The target is a bacterial uroporphyrinogen-III C-methyltransferase.

Target sequence: MSKPVQLMRVYDAQPPFSSPTFLVDRLWPRGIAKSRLPGVVWLKDVAPGHELRRWFHANPVQWETFVGMYRAELSQHTEWRPLVALLRQPQPITLLYGSRDTERNHAMVLRDFLMEQVALSECE

Starting nanobody, numbered sequentially rather than by an antibody scheme: QVQLQESGGGLVQAGGSLRLSCAASGITISTAILAWYRQTPGKQRERIAIILPDGRTKYVDSVKGRFTISRDDAKNTMYLQMNSLIPEDTAVYYCNLKRYTNYGEAEFWGRGTQVTVSS

Predicted complex (target, then binder):
């Protein structure tokens, strides 16, 4: 089973990183010094906007609504395009996120969105 | 156990139409990326149409305007409507399902259905 996008909580991350690794939170995670994440690229602009992030924090049971709103944000931005370009190569990437919820977090939505863009861009 | 079953293939005269179906069992298609591929002897399998969970589609130029991919998540089935068929459409047609989970990408293939377009 291939795993082109790996998701990991930033608090569980331990260098060295074997694949291109990106932190996809809007805010830098509390208690994590930058020296703990060597080579990690902080892509804060692919994360949910401040208003959506605050809204979801206040409305955590409204997962499907969040997914739709975040996908709409991603559709209006281009900051994720470098990730799609990397995923067209036979190499995995890792997305780091801060949320304690490993089953309903924005990194999962971003992963699914990226893989959809890769699938649309393939010409075979 | 996951199974994809194509149906609706057969012999058709040029200019005719066929509708292919791909019924999934053992997996729900609602979050899956679905595609149709075809293969002629001596050539590599080619993806001709793709449909995303949100309904967006893309086609290769050779079928654009003639073929329509669709999904019915309630029936767990994907379709390919093929109109204005030409002999060059003769191939084995395969359905493909990709689903991304926390454990990685899962990909499944049907066994294929033959479409033969006579002149």
């Amino acid at each position: 089973m291939s795993k082109p996008v790996q998701l990991m909580r930033v608090y569980d991350a331990q260098p060295p990183f074997s694949s291109p690794t990106f932190l996809v939170d809007r805010l830098w995670p509390r208690g994590i010094a930058k020296s703990r994440l060597p080579g990690v690229v902080w892509l804060k602009d692919v994360a949910p906007g401040h208003e959506l992030r605050r809204w979801f924090h206040a409305n955590p049971v409204q997962w499907e609504t969040f997914v739709g709103m975040y996908r709409a944000e991603l559709s209006q931005h281009t900051e994720w395009r470098p990730l799609v370009a990397l995923l067209r190569q036979p190499q995995p990437i890792t997305l780091l996120y801060g949320s304690r919820d490993t089953e309903r977090n924005h990194a999962m939505v971003l992963r699914d969105f990226l893989m959809e863009q890769v699938a649309l861009s393939e010409c075979e | 156990q996951v199974q994809l079953q194509e149906s609706g293939g057969g012999l058709v005269q040029a200019g005719g139409s066929l509708r292919l179906s791909c019924a999934a069992s053992g997996i729900t298609i609602s979050t899956a990326i679905l595609a149709w591929y075809r293969q002629t002897p001596g050539k590599q399998r080619e993806r001709i149409a793709i449909i995303l969970p949100d309904g967006r589609t893309k086609y290769v130029d050779s079928v654009k305007g003639r073929f329509t991919i669709s999904r019915d998540d309630a029936k767990n089935t994907m379709y390919l409507q093929m109109n204005s068929l030409i002999p060059e459409d003769t191939a084995v047609y395969y359905c493909n399902l990709k689903r991304y989970t926390n454990y990685g990408e899962a990909e499944f293939w049907g066994r294929g259905t033959q479409v033969t377009v006579s002149s």

Everything said here about structures and binding comes from computational predictions, not measurements.

The first design made G104F/E105Q in the nanobody's CDR3, and with the starting sequence as the baseline, it lowered predicted affinity. The pair replaced a flexible glycine with an aromatic residue and removed a negative charge. Neither sequence could be placed reliably on the target, so there were no contacts to explain the drop, and the start remained the running best.

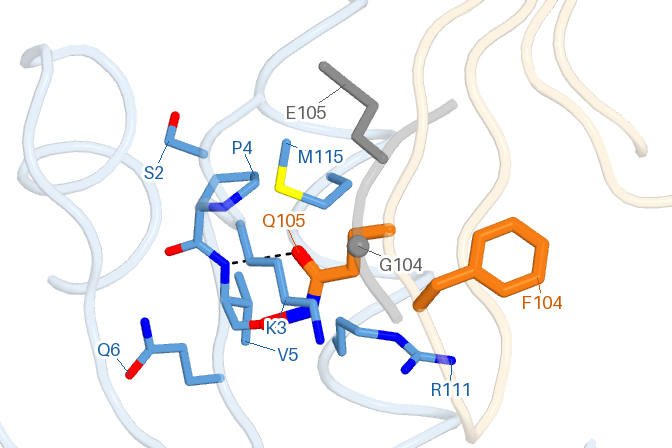
G104F/E105Q with target residues S2 to Q6, R111 and M115, with old side chains in gray, new ones in orange and the target's residues in blue. These views use one predicted model apiece and draw its polar contacts as dashes; the text counts only contacts that most of the models share.

Following G104Y alone, the target was expected to be bound less well than by the running best. Glycine can adopt backbone angles that are difficult for tyrosine, so CDR3 may have needed that freedom. With the binding mode still uncertain, this was only a guess.

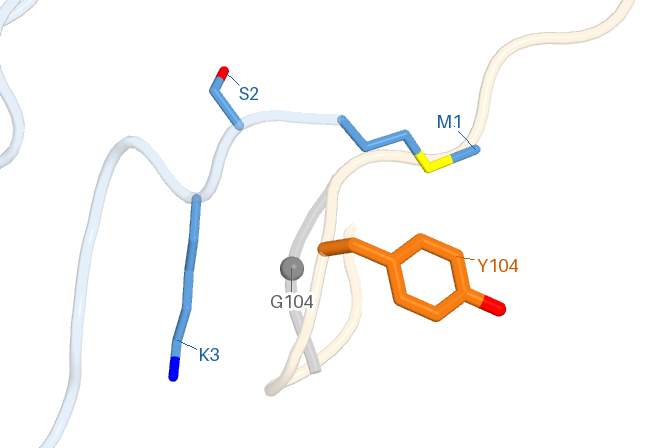
G104Y with target residues M1, S2 and K3.

For N102F, also in CDR3, predicted affinity was compromised. A small polar amide became a hydrophobic ring, which generally helps only if it has somewhere to bury itself. The model again offered no dependable placement, leaving the cause unknown.

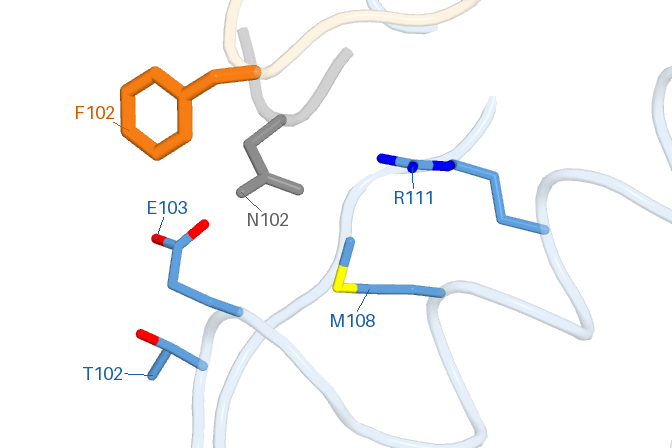
N102F with target residues T102, E103, M108 and R111.

Benchmarked against the running best, the CDR1 variant I33Y ranked lower for predicted binding. Tyrosine is longer, flatter and more polar than isoleucine, but without a trustworthy complex there was no telling which difference mattered. The starting sequence was kept.

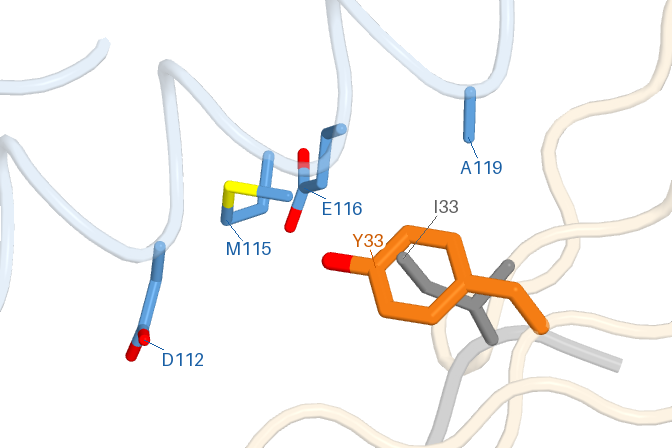
I33Y with target residues D112, M115, E116 and A119.

Relative to the same baseline, L52V in CDR2 raised predicted affinity by a large margin. The nanobody now had a credible position on the target, with V52 resting against E116 and L120, one turn apart on the target's C-terminal helix.

Valine is still hydrophobic but is shorter than leucine and branches closer to the backbone. It plausibly let CDR2 sit snugly against the helix, although there was no reliable leucine complex to compare. L52V was carried forward as the running best.

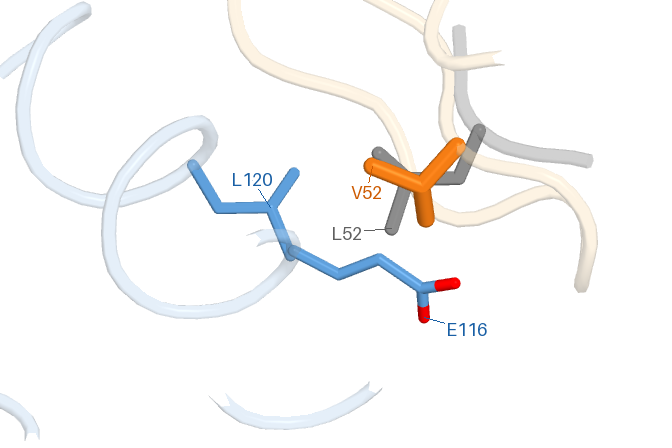
L52V with target residues E116 and L120.

After R56N/Y103E, the target was predicted to be bound better than by the running best. In CDR2, R56 had formed a salt bridge with target E116 and a hydrogen bond to target Q117, while also lying against target L120. N56 kept only the L120 contact. In CDR3, Y103 had grazed target K3, and E103 grazed target M1 instead.

The contacts did not explain the gain, and neither mutation was tested alone. The result did suggest that the salt bridge was dispensable, as exposed ion pairs often are because water competes for both charges. Both mutations joined L52V in the running best.

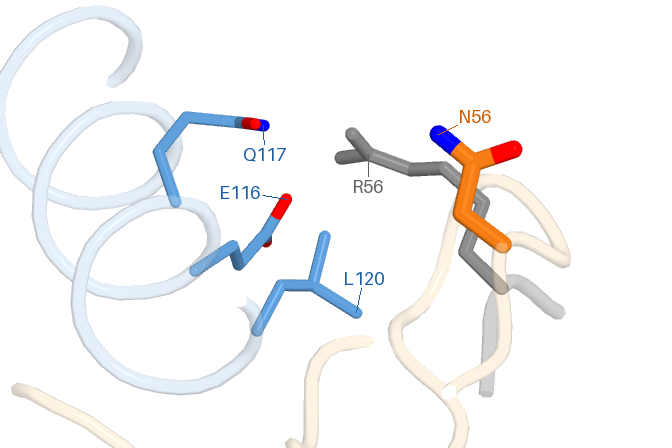
R56N with target residues E116, Q117 and L120.

With I33E/K58R, modelled affinity was compromised. The nanobody's I33 had sat firmly against target E116 and A119, whereas E33 only brushed those residues and M115. In CDR2, R58 preserved the lysine's packing on target L120 and C123 and added a salt bridge to target E124. The nanobody's P53 also picked up a contact with target R71.

A likely liability was replacing hydrophobic packing with a carboxylate near the target's acidic E116, though the paired change could not establish that. The added contacts were not enough, and neither mutation was retained.

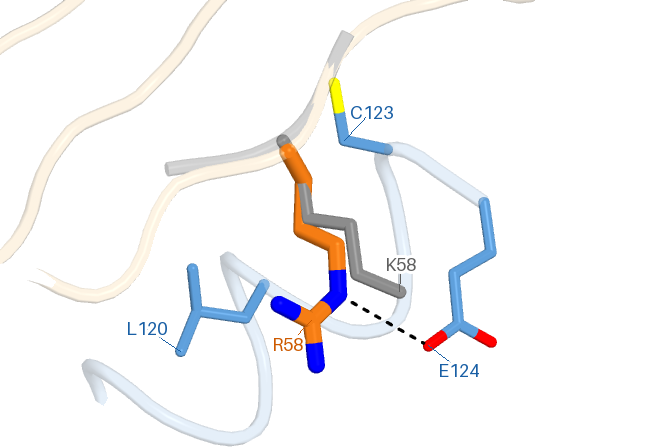
K58R with target residues L120, C123 and E124.

Set against the running best, the CDR3 variant T101I ranked about equally for predicted binding. T101 had made only glancing contact with target R111, and I101 had no consistent partner. Elsewhere, the nanobody's I33 gained packing on target M115, and its Y100 gained packing on target P4 and a hydrogen bond to the backbone of target V5.

Position 101 therefore seemed to influence other residues more than it touched the target itself. Those extra contacts brought no clear benefit, so the running best was unchanged.

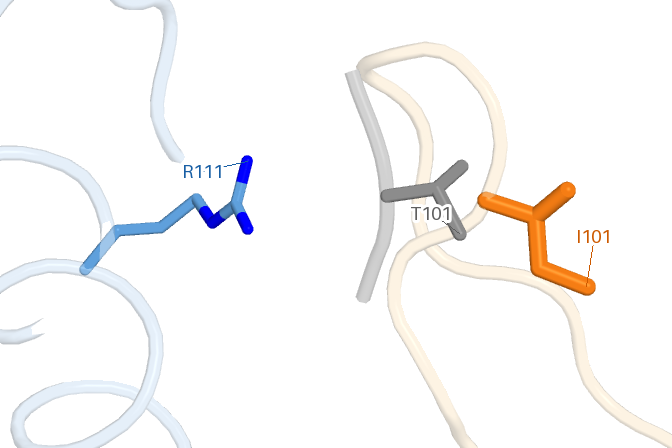
T101I with target residue R111.

Taking the running best as the baseline, I33M/D54G lowered predicted affinity. M33 still lay against target E116 but lost the isoleucine's contact with target A119. Position 54 in CDR2 had no lasting contact as either aspartate or glycine. Further along, the nanobody's K58 came away from target L120 and C123.

The flexible methionine may have seated the helix less well, or the glycine may have loosened CDR2. The design could not separate these possibilities and was dropped.

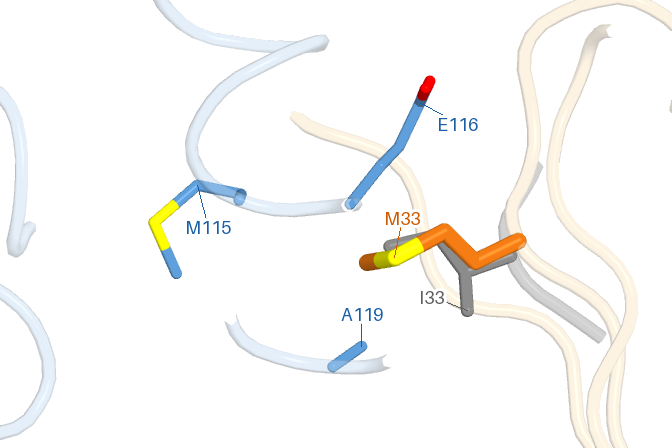
I33M with target residues M115, E116 and A119.

Following P53D/G104F, the target was expected to be bound far worse than by the running best. In CDR2, P53 had rested on target E116. D53 formed a salt bridge with target R71, but also brought its negative charge close to that of E116. In CDR3, G104 had skimmed target M1, S2 and K3, while F104 skimmed only K3, and the backbone hydrogen bond between nanobody E105 and target S2 disappeared.

New packing of nanobody I33 on target M115 and nanobody Y100 on target P4 did not compensate. Charge repulsion, loss of proline's rigidity and a disturbed CDR3 backbone were all plausible causes. Neither mutation was kept.

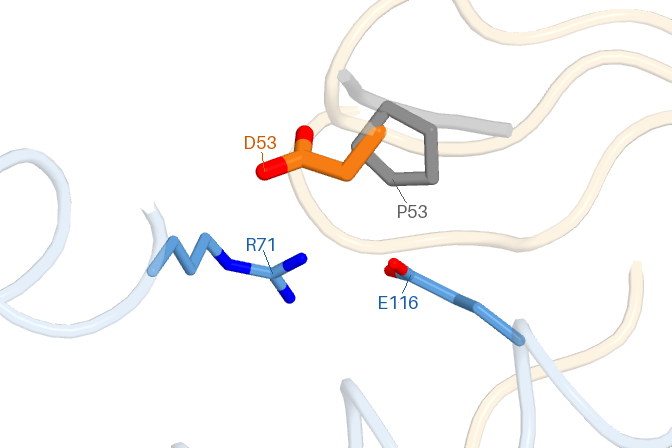
P53D with target residues R71 and E116.

Predicted affinity for Y59E/E105D was severely compromised. Position 59 in CDR2 only grazed target C123 both before and after. D105 lost the backbone hydrogen bond to target S2 and made just light contact with target M1 through P4. The nanobody's framework residue R47 traded its hydrogen bond to the backbone of target A119 for a salt bridge with target E122, and nanobody V60 came to rest on target C123.

These changes suggested that the nanobody had shifted at both ends of the site. Aspartate keeps glutamate's charge but tends to disfavor extended backbone pairing, which might explain the lost S2 bond. Y59E could have contributed just as much, and the pair was discarded.

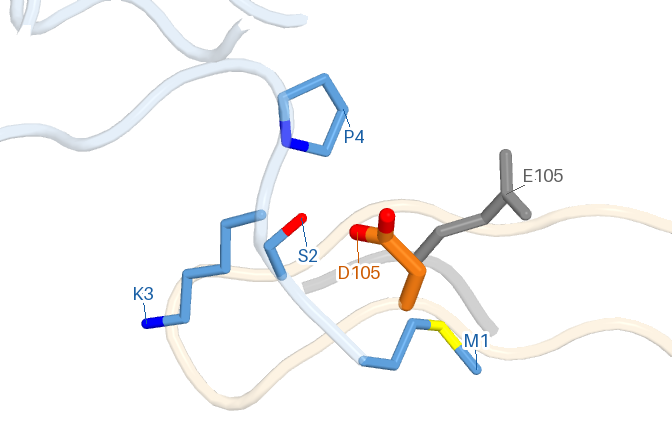
E105D with target residues M1, S2, K3 and P4.

Compared with the running best, the CDR2 variant P53N/T57P ranked far lower for predicted binding. N53 made only faint contact with target R71 and E116, in place of the proline's packing on E116. P57 lost the threonine's slight contact with target L120, and the neighboring N56 also left L120. Nanobody Y100 did gain packing on target P4.

Removing one proline and introducing another may have reshaped CDR2. Both designs that replaced P53 fared badly, consistent with a need for its rigid, nonpolar ring, but each carried another mutation. The running best stood.

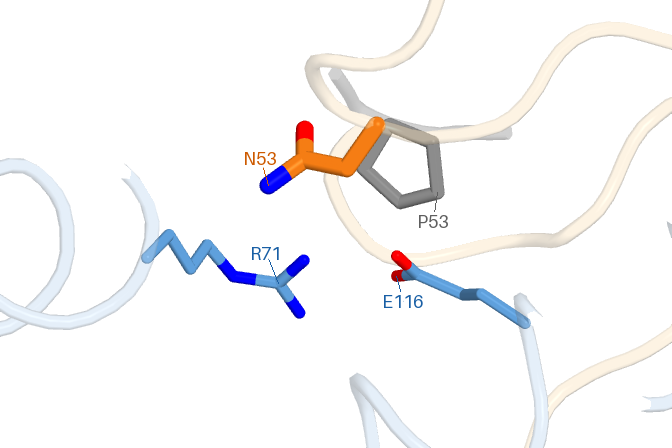
P53N with target residues R71 and E116.

From that baseline, G104F/E105M sharply lowered predicted affinity. F104 again only brushed target K3. M105 lost the backbone hydrogen bond to target S2 and merely grazed target M1, while nanobody Y100 lost its packing on target R111.

Every design with an aromatic residue at 104 had done worse, and the S2 bond vanished in both that had a reliable complex. This suggested that glycine let CDR3 lie close to the target's N-terminus, although a cost from E105M could not be excluded. The pair was not carried forward.

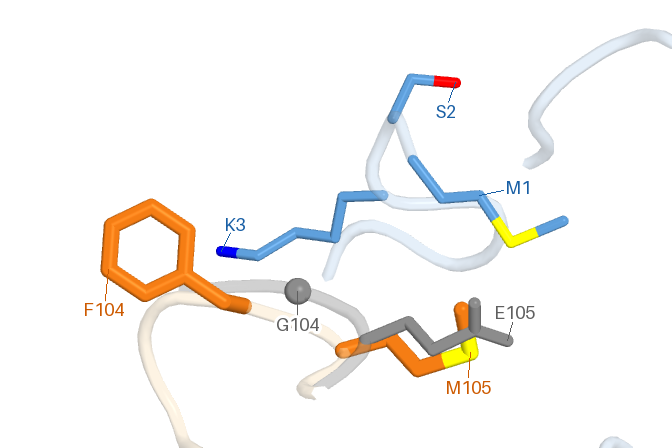
G104F/E105M with target residues M1, S2 and K3.

After I33L, the target was predicted to be bound less well than by the running best. L33 kept the contact with target A119 but lost the one with target E116, and nanobody K58 no longer lay against target L120.

Leucine matches isoleucine in size and is similarly hydrophobic, so this single mutation pointed to shape. Designs with tyrosine, glutamate or methionine here had also done worse, fitting the idea that isoleucine's branch near the backbone suited this spot on the helix. I33 was retained.

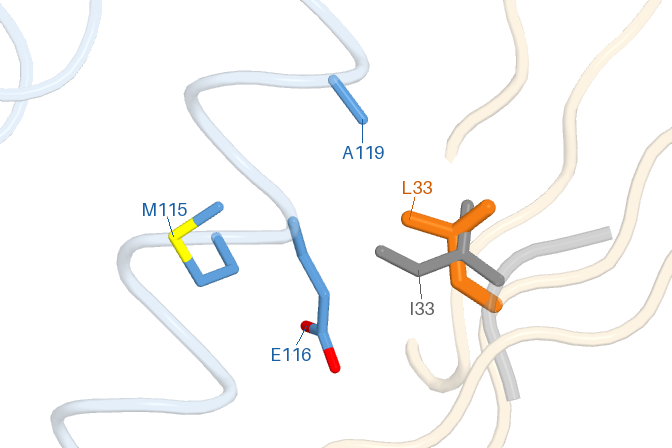
I33L with target residues M115, E116 and A119.

For T101L/E105Y in CDR3, predicted affinity was improved. L101 gave up the threonine's light contact with target R111 and had no regular partner. Y105 preserved the backbone hydrogen bond to target S2 and added packing on target P4 and M115, so its ring linked the target's N-terminal segment to the helix. Nanobody I33 also reached target M115, and nanobody Y100 gained packing on target P4 and a hydrogen bond to the backbone of target V5.

Those I33 and Y100 contacts had also appeared with T101I without a clear benefit. That made the tyrosine's fit against proline and methionine an attractive explanation, but neither mutation was isolated. Both were carried into the running best.

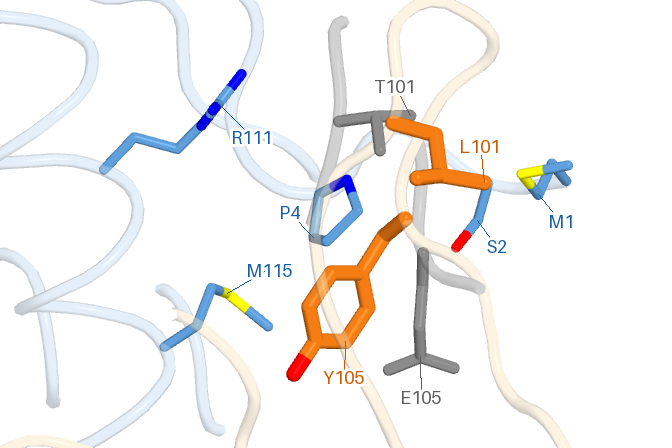
T101L/E105Y with target residues M1, S2, P4, R111 and M115.

The best design overall was thus L52V/R56N/T101L/Y103E/E105Y, with a confidently modelled interface and far better predicted binding than the start.

Final sequence: QVQLQESGGGLVQAGGSLRLSCAASGITISTAILAWYRQTPGKQRERIAIIVPDGNTKYVDSVKGRFTISRDDAKNTMYLQMNSLIPEDTAVYYCNLKRYLNEGYAEFWGRGTQVTVSS

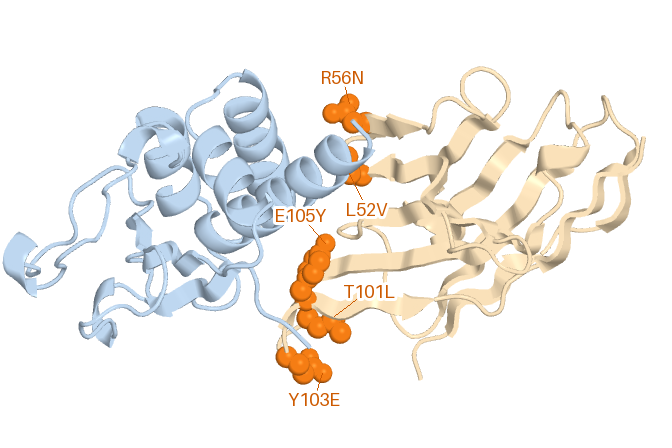
The whole final complex, with the target in pale blue, the nanobody in pale orange and side chains that differ from the start as orange spheres.

Along the target's C-terminal helix, the predictions favored compact, closely fitting, mostly nonpolar side chains. Nanobody I33 covered target M115, E116 and A119, V52 covered E116 and L120, and P53 rested on E116. The branched shapes at 33 and 52 had the most direct support. Toward the helix's end, nanobody I50 met target A119 and C123, N56 met L120, K58 met L120 and C123, and R47 hydrogen-bonded to the A119 backbone.

At the target's N-terminus, the predictions favored backbone hydrogen bonds flanked by aromatic packing. Nanobody Y100 bonded to target V5 and lay against P4 and R111, while Y105 bonded to target S2 and lay against P4 and M115. Nanobody E103 and A106 covered target M1. Glycine was preferred at 104, and position 101 tolerated larger hydrophobic residues.

The predictions argued against bulk at nanobody position 104, replacing I33 or P53, placing acidic residues beside target E116, and losing the backbone bond to target S2, though several of these lessons rested on paired mutations. Designs that gained salt bridges to target R71, E122 or E124 all fared worse, so the models favored close packing and preserved backbone bonds over extra charge pairs.